The target is Bacterial toxin 50 domain-containing protein.

Target sequence: MAPGFPEALSARQSADEAIEAVQAADKAPDTTDATRGFFTPKIEEGKQGKHIPGHNNFMPGKSEFTHPDPQHLVDNFAGTGQPANNVPRGQPGFKERVDFGQIIGNYVDPSTGEKLPTTKGIIHYSKAGVHIVPARP

Starting nanobody binder, numbered sequentially along the chain: EVQLLESGGGLVQPGGSLRLSCAASGRTLSNSEVAWFRQAPGKERELVSEIEDDGDTDYADSVKGRFTISRDNSKNTLYLQMNSLKPEDTAVYYCNAMVVVGYGDEFYWGQGTLVTVSS

This is the structural model for those sequences.
């Protein structure tokens, strides 16, 4: 139920849970939906674009992200990877290794330039969002 | 295989400045993303600043305008210039690098250098 009436619509994932979540957000210091208990990090387009061939920010020589929807990959896989560094999960600077189970682009060896198709990537966390860097298969 | 050694920490009064260095050995950092982190007593390690292999930089909001990350690839060394220091900057500062090694990516940490900002 919308703001007029709860039915368990209501339920934790319906009205009552939605209302509690909104009310908790209203009472918590951070009231934005992006910071609530269902936090899906957002792709930082500027950083992701450095890895996307054809993007205005593309940097030749970096690993190439070719999957059409990086946000979808983040929505399904963020938080599921193997921590790659000793930084608290989700904090700026955290990195996690993920096997996305589908080709996401090409790993590019920075010393040789060799390109290898890969299903694996590292999700990089920053204050402004996340981005995916294709990793060695 | 990569060793990172921080230096330049010390005791300084509020408003003072310090320059931290992180010398790398074993491999060049020229194609690496490198960063400074810090950890105050009783707190979790937090990102201070990060510089990518292309020179793009990021800063924690708490240090923007006061701290400047840089690197000198000819010396294989990362720097953090810290100006207008505050007591809340007191922490052990760690250098971190993400380095491609053969067929893998590896992450390396230095041992840390202590910065104390106190009157």
């Amino acid at each position: 139920m919308a703001p007029g009436f709860p039915e368990a619509l209501s339920a934790r994932q319906s009205a009552d849970e939605a209302i509690e979540a909104v009310q908790a957000a209203d009472k918590a210091p951070d009231t934005t939906d992006a910071t609530r208990g269902f936090f899906t990090p957002k792709i930082e387009e500027g950083k992701q674009g450095k890895h996307i061939p054809g993007h205005n920010n593309f940097m030749p020589g970096k690993s190439e992200f070719t999957h059409p929807d990086p946000q979808h990959l983040v929505d399904n896989f963020a938080g599921t990877g193997q921590p790659a560094n000793n930084v608290p999960r989700g904090q700026p600077g955290f990195k996690e290794r993920v096997d996305f189970g589908q080709i996401i682009g090409n790993y590019v060896d920075p010393s040789t330039g060799e390109k290898l198709p890969t299903t694996k990537g590292i999700i990089h966390y920053s204050k402004a969002g996340v981005h995916i860097v294709p990793a060695r298969p | 295989e990569v060793q990172l050694l921080e230096s330049g920490g010390g005791l300084v009064q509020p408003g003072g400045s310090l320059r931290l260095s992180c010398a790398a050995s074993g491999r060049t950092l020229s194609n690496s993303e490198v960063a400074w982190f810090r950890q105050a007593p009783g707190k979790e390690r937090e990102l201070v600043s990060e510089i990518e292999d292309d020179g793009d930089t990021d800063y924690a909001d708490s240090v923007k305008g006061r701290f400047t990350i840089s690197r000198d690839n000819s010396k294989n060394t990362l720097y953090l210039q810290m100006n207008s220091l505050k007591p809340e900057d007191t922490a052990v500062y760690y250098c971190n690098a993400m380095v491609v090694v053969g067929y893998g990516d590896e992450f390396y940490w230095g041992q840390g250098t202590l910065v104390t900002v106190s009157s």

All structures and binding outcomes here are computed predictions, not measurements.

## Variant 1: Met98 and Gly102

Q: The binder takes isoleucine in place of Met98, which rests against target Lys95 and His124, and glutamate in place of Gly102, whose backbone hydrogen-bonds to target Arg136. What happens to affinity?

A: Predicted affinity falls sharply, and no reliable pose emerges. Isoleucine branches near the backbone and may fit poorly where flexible methionine lies, though neither edit is tested alone. The starting design remains the template, the best design so far.

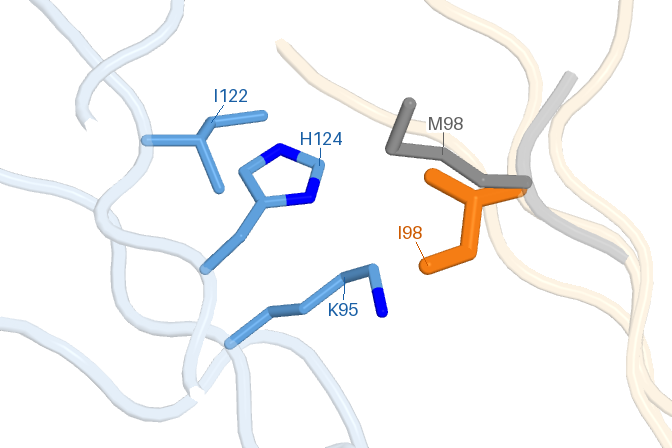
Isoleucine (orange) in place of binder Met98 (gray), with target Lys95, Ile122 and His124 (blue). The close-ups each come from a single predicted structure, whose polar contacts are dashed; the text goes by what most predictions agree on, which may be fewer bonds.

## Variant 2: CDR2 and CDR3

Q: Tyrosines go in place of Glu52, salt-bridged to target Lys47 and Lys50, and Asp53, bridged to target Lys62. Aspartate goes in place of Gly104, which grazes target Arg136, and isoleucine in place of Asp105, which contacts target Arg97 and Ile122. How does this binder compare with the template?

A: It is predicted to bind far worse, with no convincing placement. Lost attraction to the target's lysines is a plausible cause, since tyrosine is uncharged.

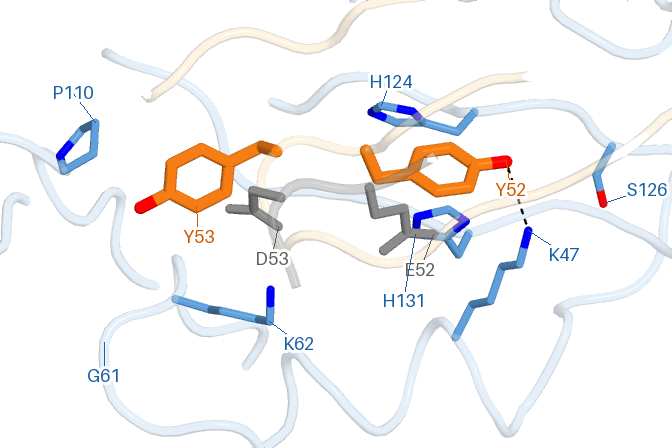
Tyrosines in place of binder Glu52 and Asp53, with target residues including Lys47, Lys62 and His131.

## Variant 3: Asp54 and CDR3

Q: Glutamate goes in place of Asp54, which bridges to target Lys50 and touches Met59 and Lys62. The binder also takes leucine in place of Met98, tryptophan in place of Gly104 and glycine in place of Asp105, beside target Lys95, Arg136 and Arg97 respectively. Good or bad for binding?

A: Very bad, by prediction. Without a trustworthy pose, the contacts cannot show which edit is responsible.

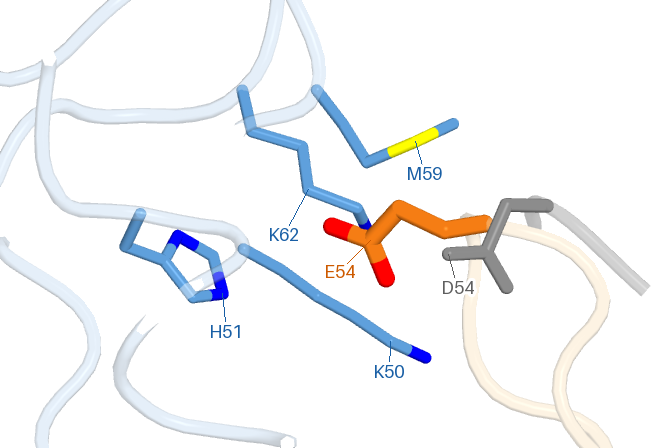
Glutamate in place of binder Asp54, with target Lys50, His51, Met59 and Lys62.

## Variant 4: Glu33 and Asp56

Q: Valine goes in place of Glu33, which bridges to target Lys95 and hydrogen-bonds to His124, and glutamate in place of Asp56, which pairs with target Lys47 and Lys50. Could this cost the binder some grip?

A: No, the modelled grip stays about the same, and the template is unchanged. Glu56 keeps the salt bridges, while Val33 leans on target Lys95. Nonpolar contact with that lysine may compensate for the lost charge pairing.

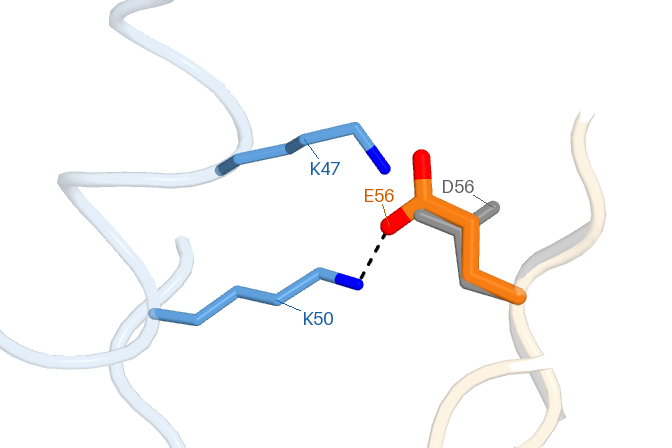
Glutamate in place of binder Asp56, with target Lys47 and Lys50.

## Variant 5: Ser30 and Tyr103

Q: The binder takes arginine in place of Ser30, which has no lasting target contact, and glycine in place of Tyr103, which brushes target Arg136. What happens to affinity?

A: Predicted affinity rises, and this variant becomes the template. Arg30 makes no stable contact and Gly103 still only brushes target Arg136, so the contacts leave the gain unexplained.

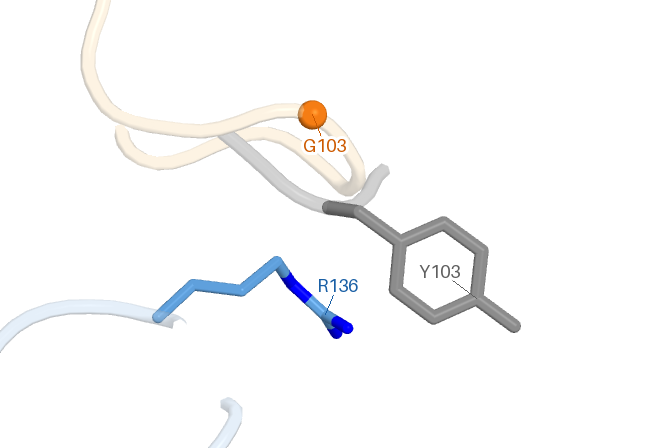
Glycine in place of binder Tyr103, with target Arg136.

## Variant 6: Glu33, Glu52 and Asp56

Q: Proline goes in place of Glu33, the partner of target Lys95. Methionine goes in place of Glu52 and asparagine in place of Asp56, both partners of target Lys47 and Lys50. How does this binder compare with the template?

A: Its computed binding is much worse, and its position is uncertain. Every edit removes an acid facing lysine, which probably weakens attraction. Proline may also strain the backbone.

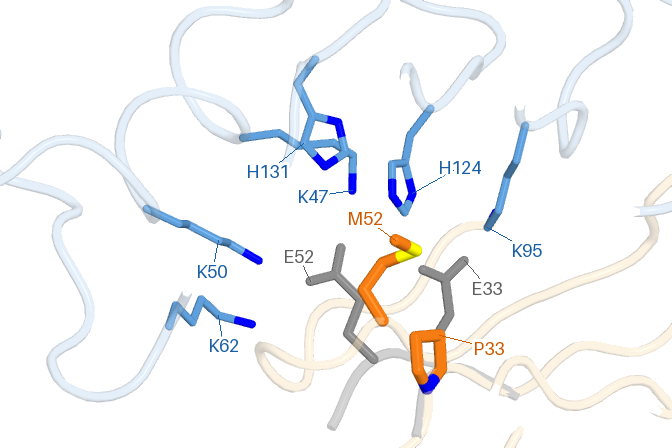
Methionine in place of binder Glu52 and proline in place of Glu33, with target residues including Lys47, Lys50 and Lys95.

## Variant 7: Across the CDRs

Q: The binder takes leucine in place of Asn31, which touches target Pro110, and tyrosine in place of Glu52, which bridges to target Lys47 and Lys50. Valine goes in place of Phe107, which lies against target Ala84 and Asn85. Good or bad for binding?

A: The prediction is very bad, with no dependable pose. Losing the charge of Glu52 is again a suspect, although the other edits may contribute.

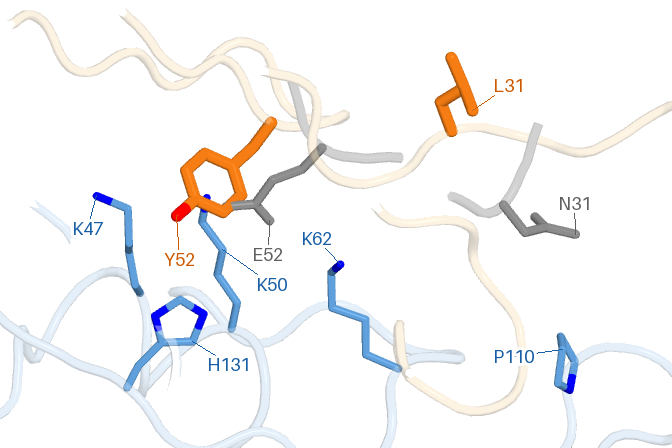
Tyrosine in place of binder Glu52 and leucine in place of Asn31, with target residues including Lys47, Lys50 and Pro110.

## Variant 8: Met98 and Val99

Q: Phenylalanine goes in place of Met98, which meets target Lys95, and isoleucine in place of Val99, which has no regular target partner. Could the binder lose some grip?

A: No, the predicted grip is comparable, and the edits are not kept. Phe98 reaches target Lys95, Ile122 and His124, while binder Asp56 loses its bridge to target Lys47. The wider packing and that loss may cancel out.

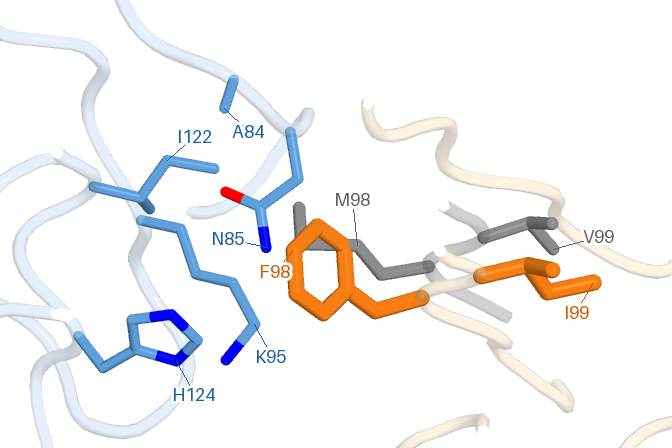
Phenylalanine in place of binder Met98 and isoleucine in place of Val99, with target residues including Lys95, Ile122 and His124.

## Variant 9: Acids and Phe107

Q: The binder takes leucine in place of Asp53, paired with target Lys62, and glutamate in place of Asp56, paired with target Lys47 and Lys50. Serine goes in place of Glu106, which skims target Arg97, and leucine in place of Phe107, which touches target Ala84 and Asn85. What happens to affinity?

A: Computed affinity drops steeply, leaving no clear pose. Glu56 is tolerated in variant 4, so suspicion falls on the other edits, particularly the loss of the Asp53 salt bridge.

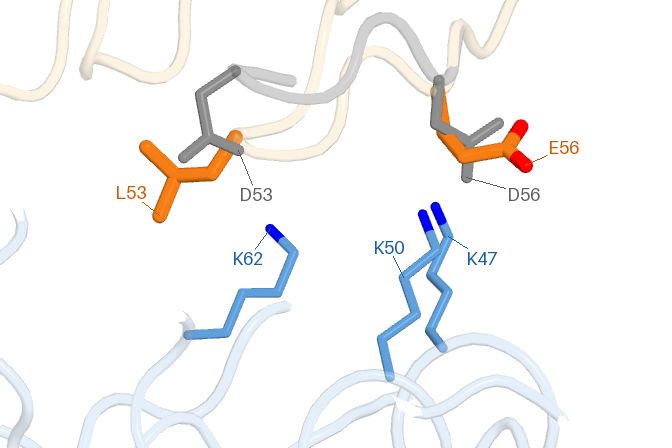
Glutamate in place of binder Asp56 and leucine in place of Asp53, with target Lys47, Lys50 and Lys62.

## Variant 10: Asp54 and Met98

Q: Tyrosine goes in place of Asp54, which bridges to target Lys50 and Lys62 and touches Met59. Aspartate goes in place of Met98, which rests on target Lys95. How does this binder compare with the template?

A: It is expected to bind far worse. Tyr54 retains only target Met59, while Asp98 bridges to target Lys95. Among other shifts, binder Asp56 loses its bridge to target Lys47. The new charge pair apparently cannot repay the lost bridges and nonpolar packing.

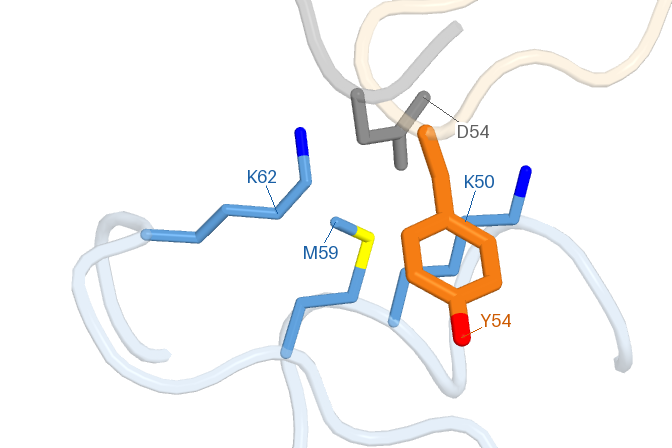
Tyrosine in place of binder Asp54, with target Lys50, Met59 and Lys62.

## Variant 11: Asp53 and Asp54

Q: The binder takes lysine in place of Asp53 and proline in place of Asp54. Both aspartates pair with target Lys62, and Asp54 also meets target Lys50 and Met59. Good or bad for binding?

A: Very bad in the prediction, which finds no settled pose. Lys53 probably repels the target's lysines, and proline removes another acid while possibly distorting the loop.

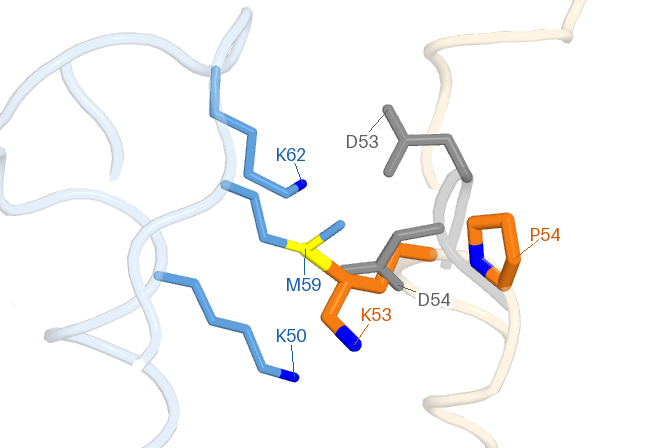
Lysine in place of binder Asp53 and proline in place of Asp54, with target Lys50, Met59 and Lys62.

## Variant 12: CDR1 and Phe107

Q: Serine goes in place of Thr28, which lacks a consistent target contact, and tyrosine in place of Glu33, bridged to target Lys95. Aspartate goes in place of Phe107, which sits against target Ala84 and Asn85. Could this loosen the binder's grip?

A: No, the predicted grip tightens greatly, and this becomes the template. Tyr33 lies against target Lys95 and His124, while Asp107 touches target Asn85 and hydrogen-bonds to the backbone of Asn86. Binder Met98 gains contact with target Ala84 and Asn85, though Val100 loses its packing against target Tyr107. The aromatic ring and the hydrogen bond may both help, but their effects cannot be separated.

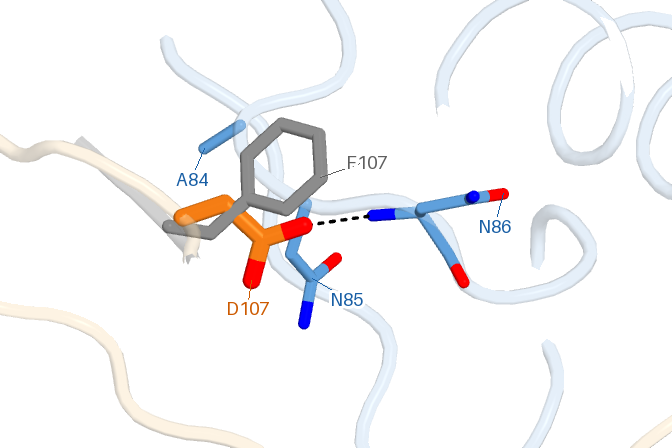
Aspartate in place of binder Phe107, with target Ala84, Asn85 and Asn86.

## Variant 13: Tyr33, Glu50 and Glu52

Q: The binder takes histidine in place of Tyr33, which contacts target Lys95 and His124, and aspartate in place of Glu50, now bridged to target Lys95. Asparagine goes in place of Glu52, bridged to target Lys47 and Lys50. What happens to affinity?

A: Modelled affinity falls heavily, with no credible pose. A smaller ring and a shorter acid may reach target Lys95 less well, and binder position 52 again loses its charge.

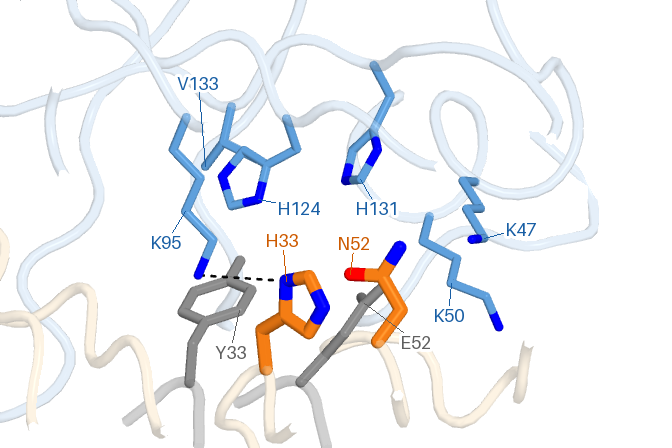
Histidine in place of binder Tyr33 and asparagine in place of Glu52, with target residues including Lys47, Lys50, Lys95 and His124.

## Variant 14: Ser32 and CDR3

Q: Phenylalanine goes in place of Met98, which touches target Ala84, Asn85 and Lys95, and glutamate in place of Val100, which grazes target Tyr107. Alanine in place of Ser32 and arginine in place of Glu106 alter positions without stable target contacts. How does this binder compare with the template?

A: It is predicted to bind better and becomes the template. Phe98 adds contact with target Ile122. Glu100 bridges to target Arg97, touches Ala135 and hydrogen-bonds to the backbone of Arg136. Binder Ala32 and Arg106 remain unengaged. Since Phe98 brings no net gain in variant 8, Glu100 is a plausible contributor, though it is not tested alone.

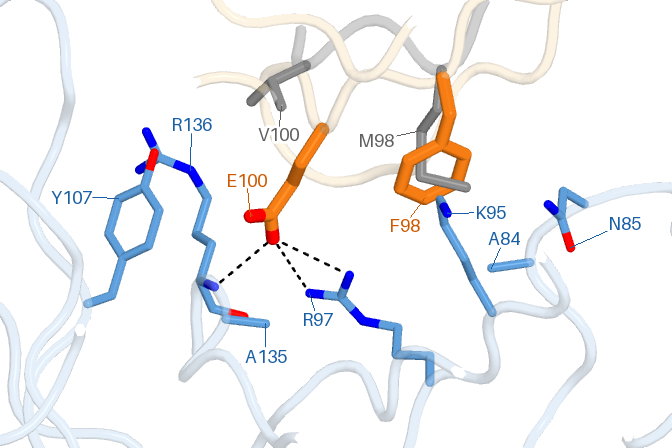
Phenylalanine in place of binder Met98 and glutamate in place of Val100, with target residues including Lys95, Arg97 and Arg136.

## Variant 15: Val34 and Gly102

Q: The binder takes leucine in place of Val34, which has no persistent target contact, and aspartate in place of Gly102, which now only skims target Arg136. Good or bad for binding?

A: Good, by prediction, and both edits join the template. Neither residue gains a contact. Binder Asp61 loses its bridge to target Lys127, and binder Asp58 approaches the like-charged target Glu44. These contacts do not explain the gain, though Asp102 might attract target Arg136 from a distance.

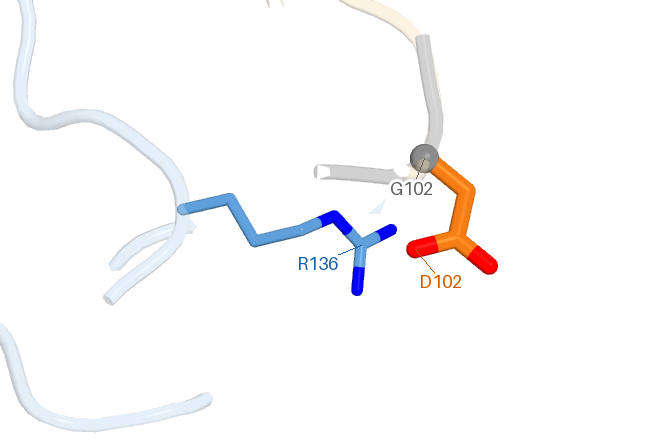
Aspartate in place of binder Gly102, with target Arg136.

## Variant 16: CDR1 and CDR3

Q: Leucine goes in place of Asn31, beside target Pro110, and phenylalanine in place of Tyr33, against target Lys95 and His124. Leucine also goes in place of Phe98, which touches target Ala84, Asn85, Lys95 and Ile122, and aspartate in place of Glu100, which engages target Arg97, Ala135 and Arg136. Could this cost the binder some grip?

A: Yes, the computed grip loosens greatly. Leu31 and Phe33 keep the same partners, but Leu98 loses target Asn85 and Ile122. Asp100 trades its predecessor's contacts for a bridge to target Arg136, and binder Asp58 loses its bridge to target Lys47. Shorter reach at 98 and 100 may be to blame.

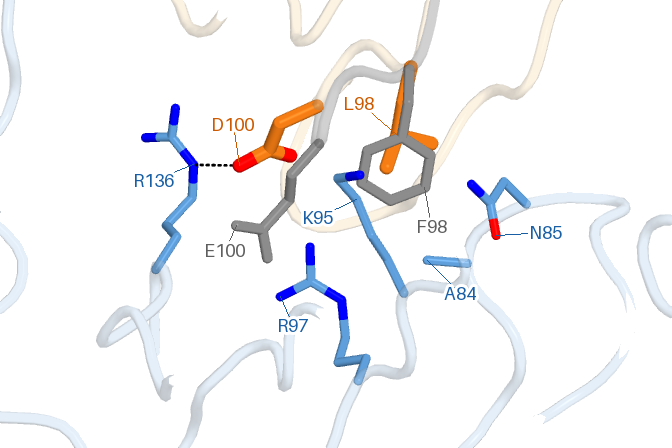
Leucine in place of binder Phe98 and aspartate in place of Glu100, with target residues including Asn85, Arg97 and Arg136.

## What the target wants

The best design is variant 15, which also carries the edits of variants 5, 12 and 14 and is predicted to bind far better than the start.

Final sequence: EVQLLESGGGLVQPGGSLRLSCAASGRSLRNAYLAWFRQAPGKERELVSEIEDDGDTDYADSVKGRFTISRDNSKNTLYLQMNSLKPEDTAVYYCNAFVEVDGGDRDYWGQGTLVTVSS

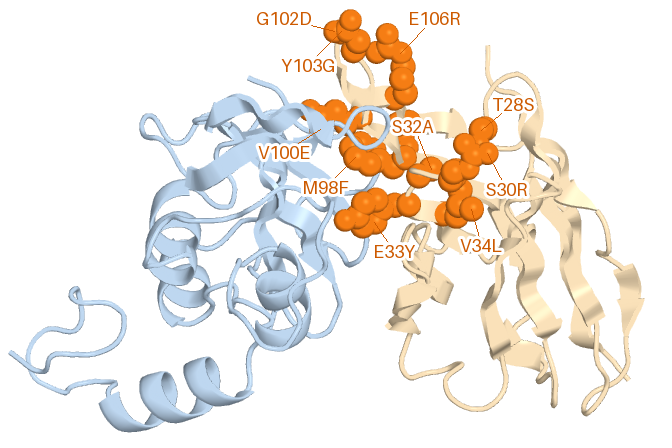
The final complex, with the target pale blue, the binder pale orange and side chains that differ from the start as orange spheres.

The predictions favor an acidic CDR2. Binder Glu52, Asp53, Asp54, Asp56 and Asp58 face the patch of target Lys47, Lys50 and Lys62, and binder Glu50 pairs with target Lys95. Glutamate also appears acceptable at 56.

Around target Lys95, they favor large packing side chains, with binder Tyr33 reaching target His124 and Phe98 reaching target Ile122. In CDR3, a long acid at 100 suits target Arg97, and aspartate at 107 suits the backbone of target Asn86. Binder Phe37, Leu47 and Trp109, never edited, supply nonpolar contact with target Val87 and Pro92.

The predictions disfavor removing the negative charge at binder 52, 53 or 54, and placing isoleucine, leucine or aspartate at 98. Every variant that does so fares far worse, although these edits always come with others, so each rule remains an inference.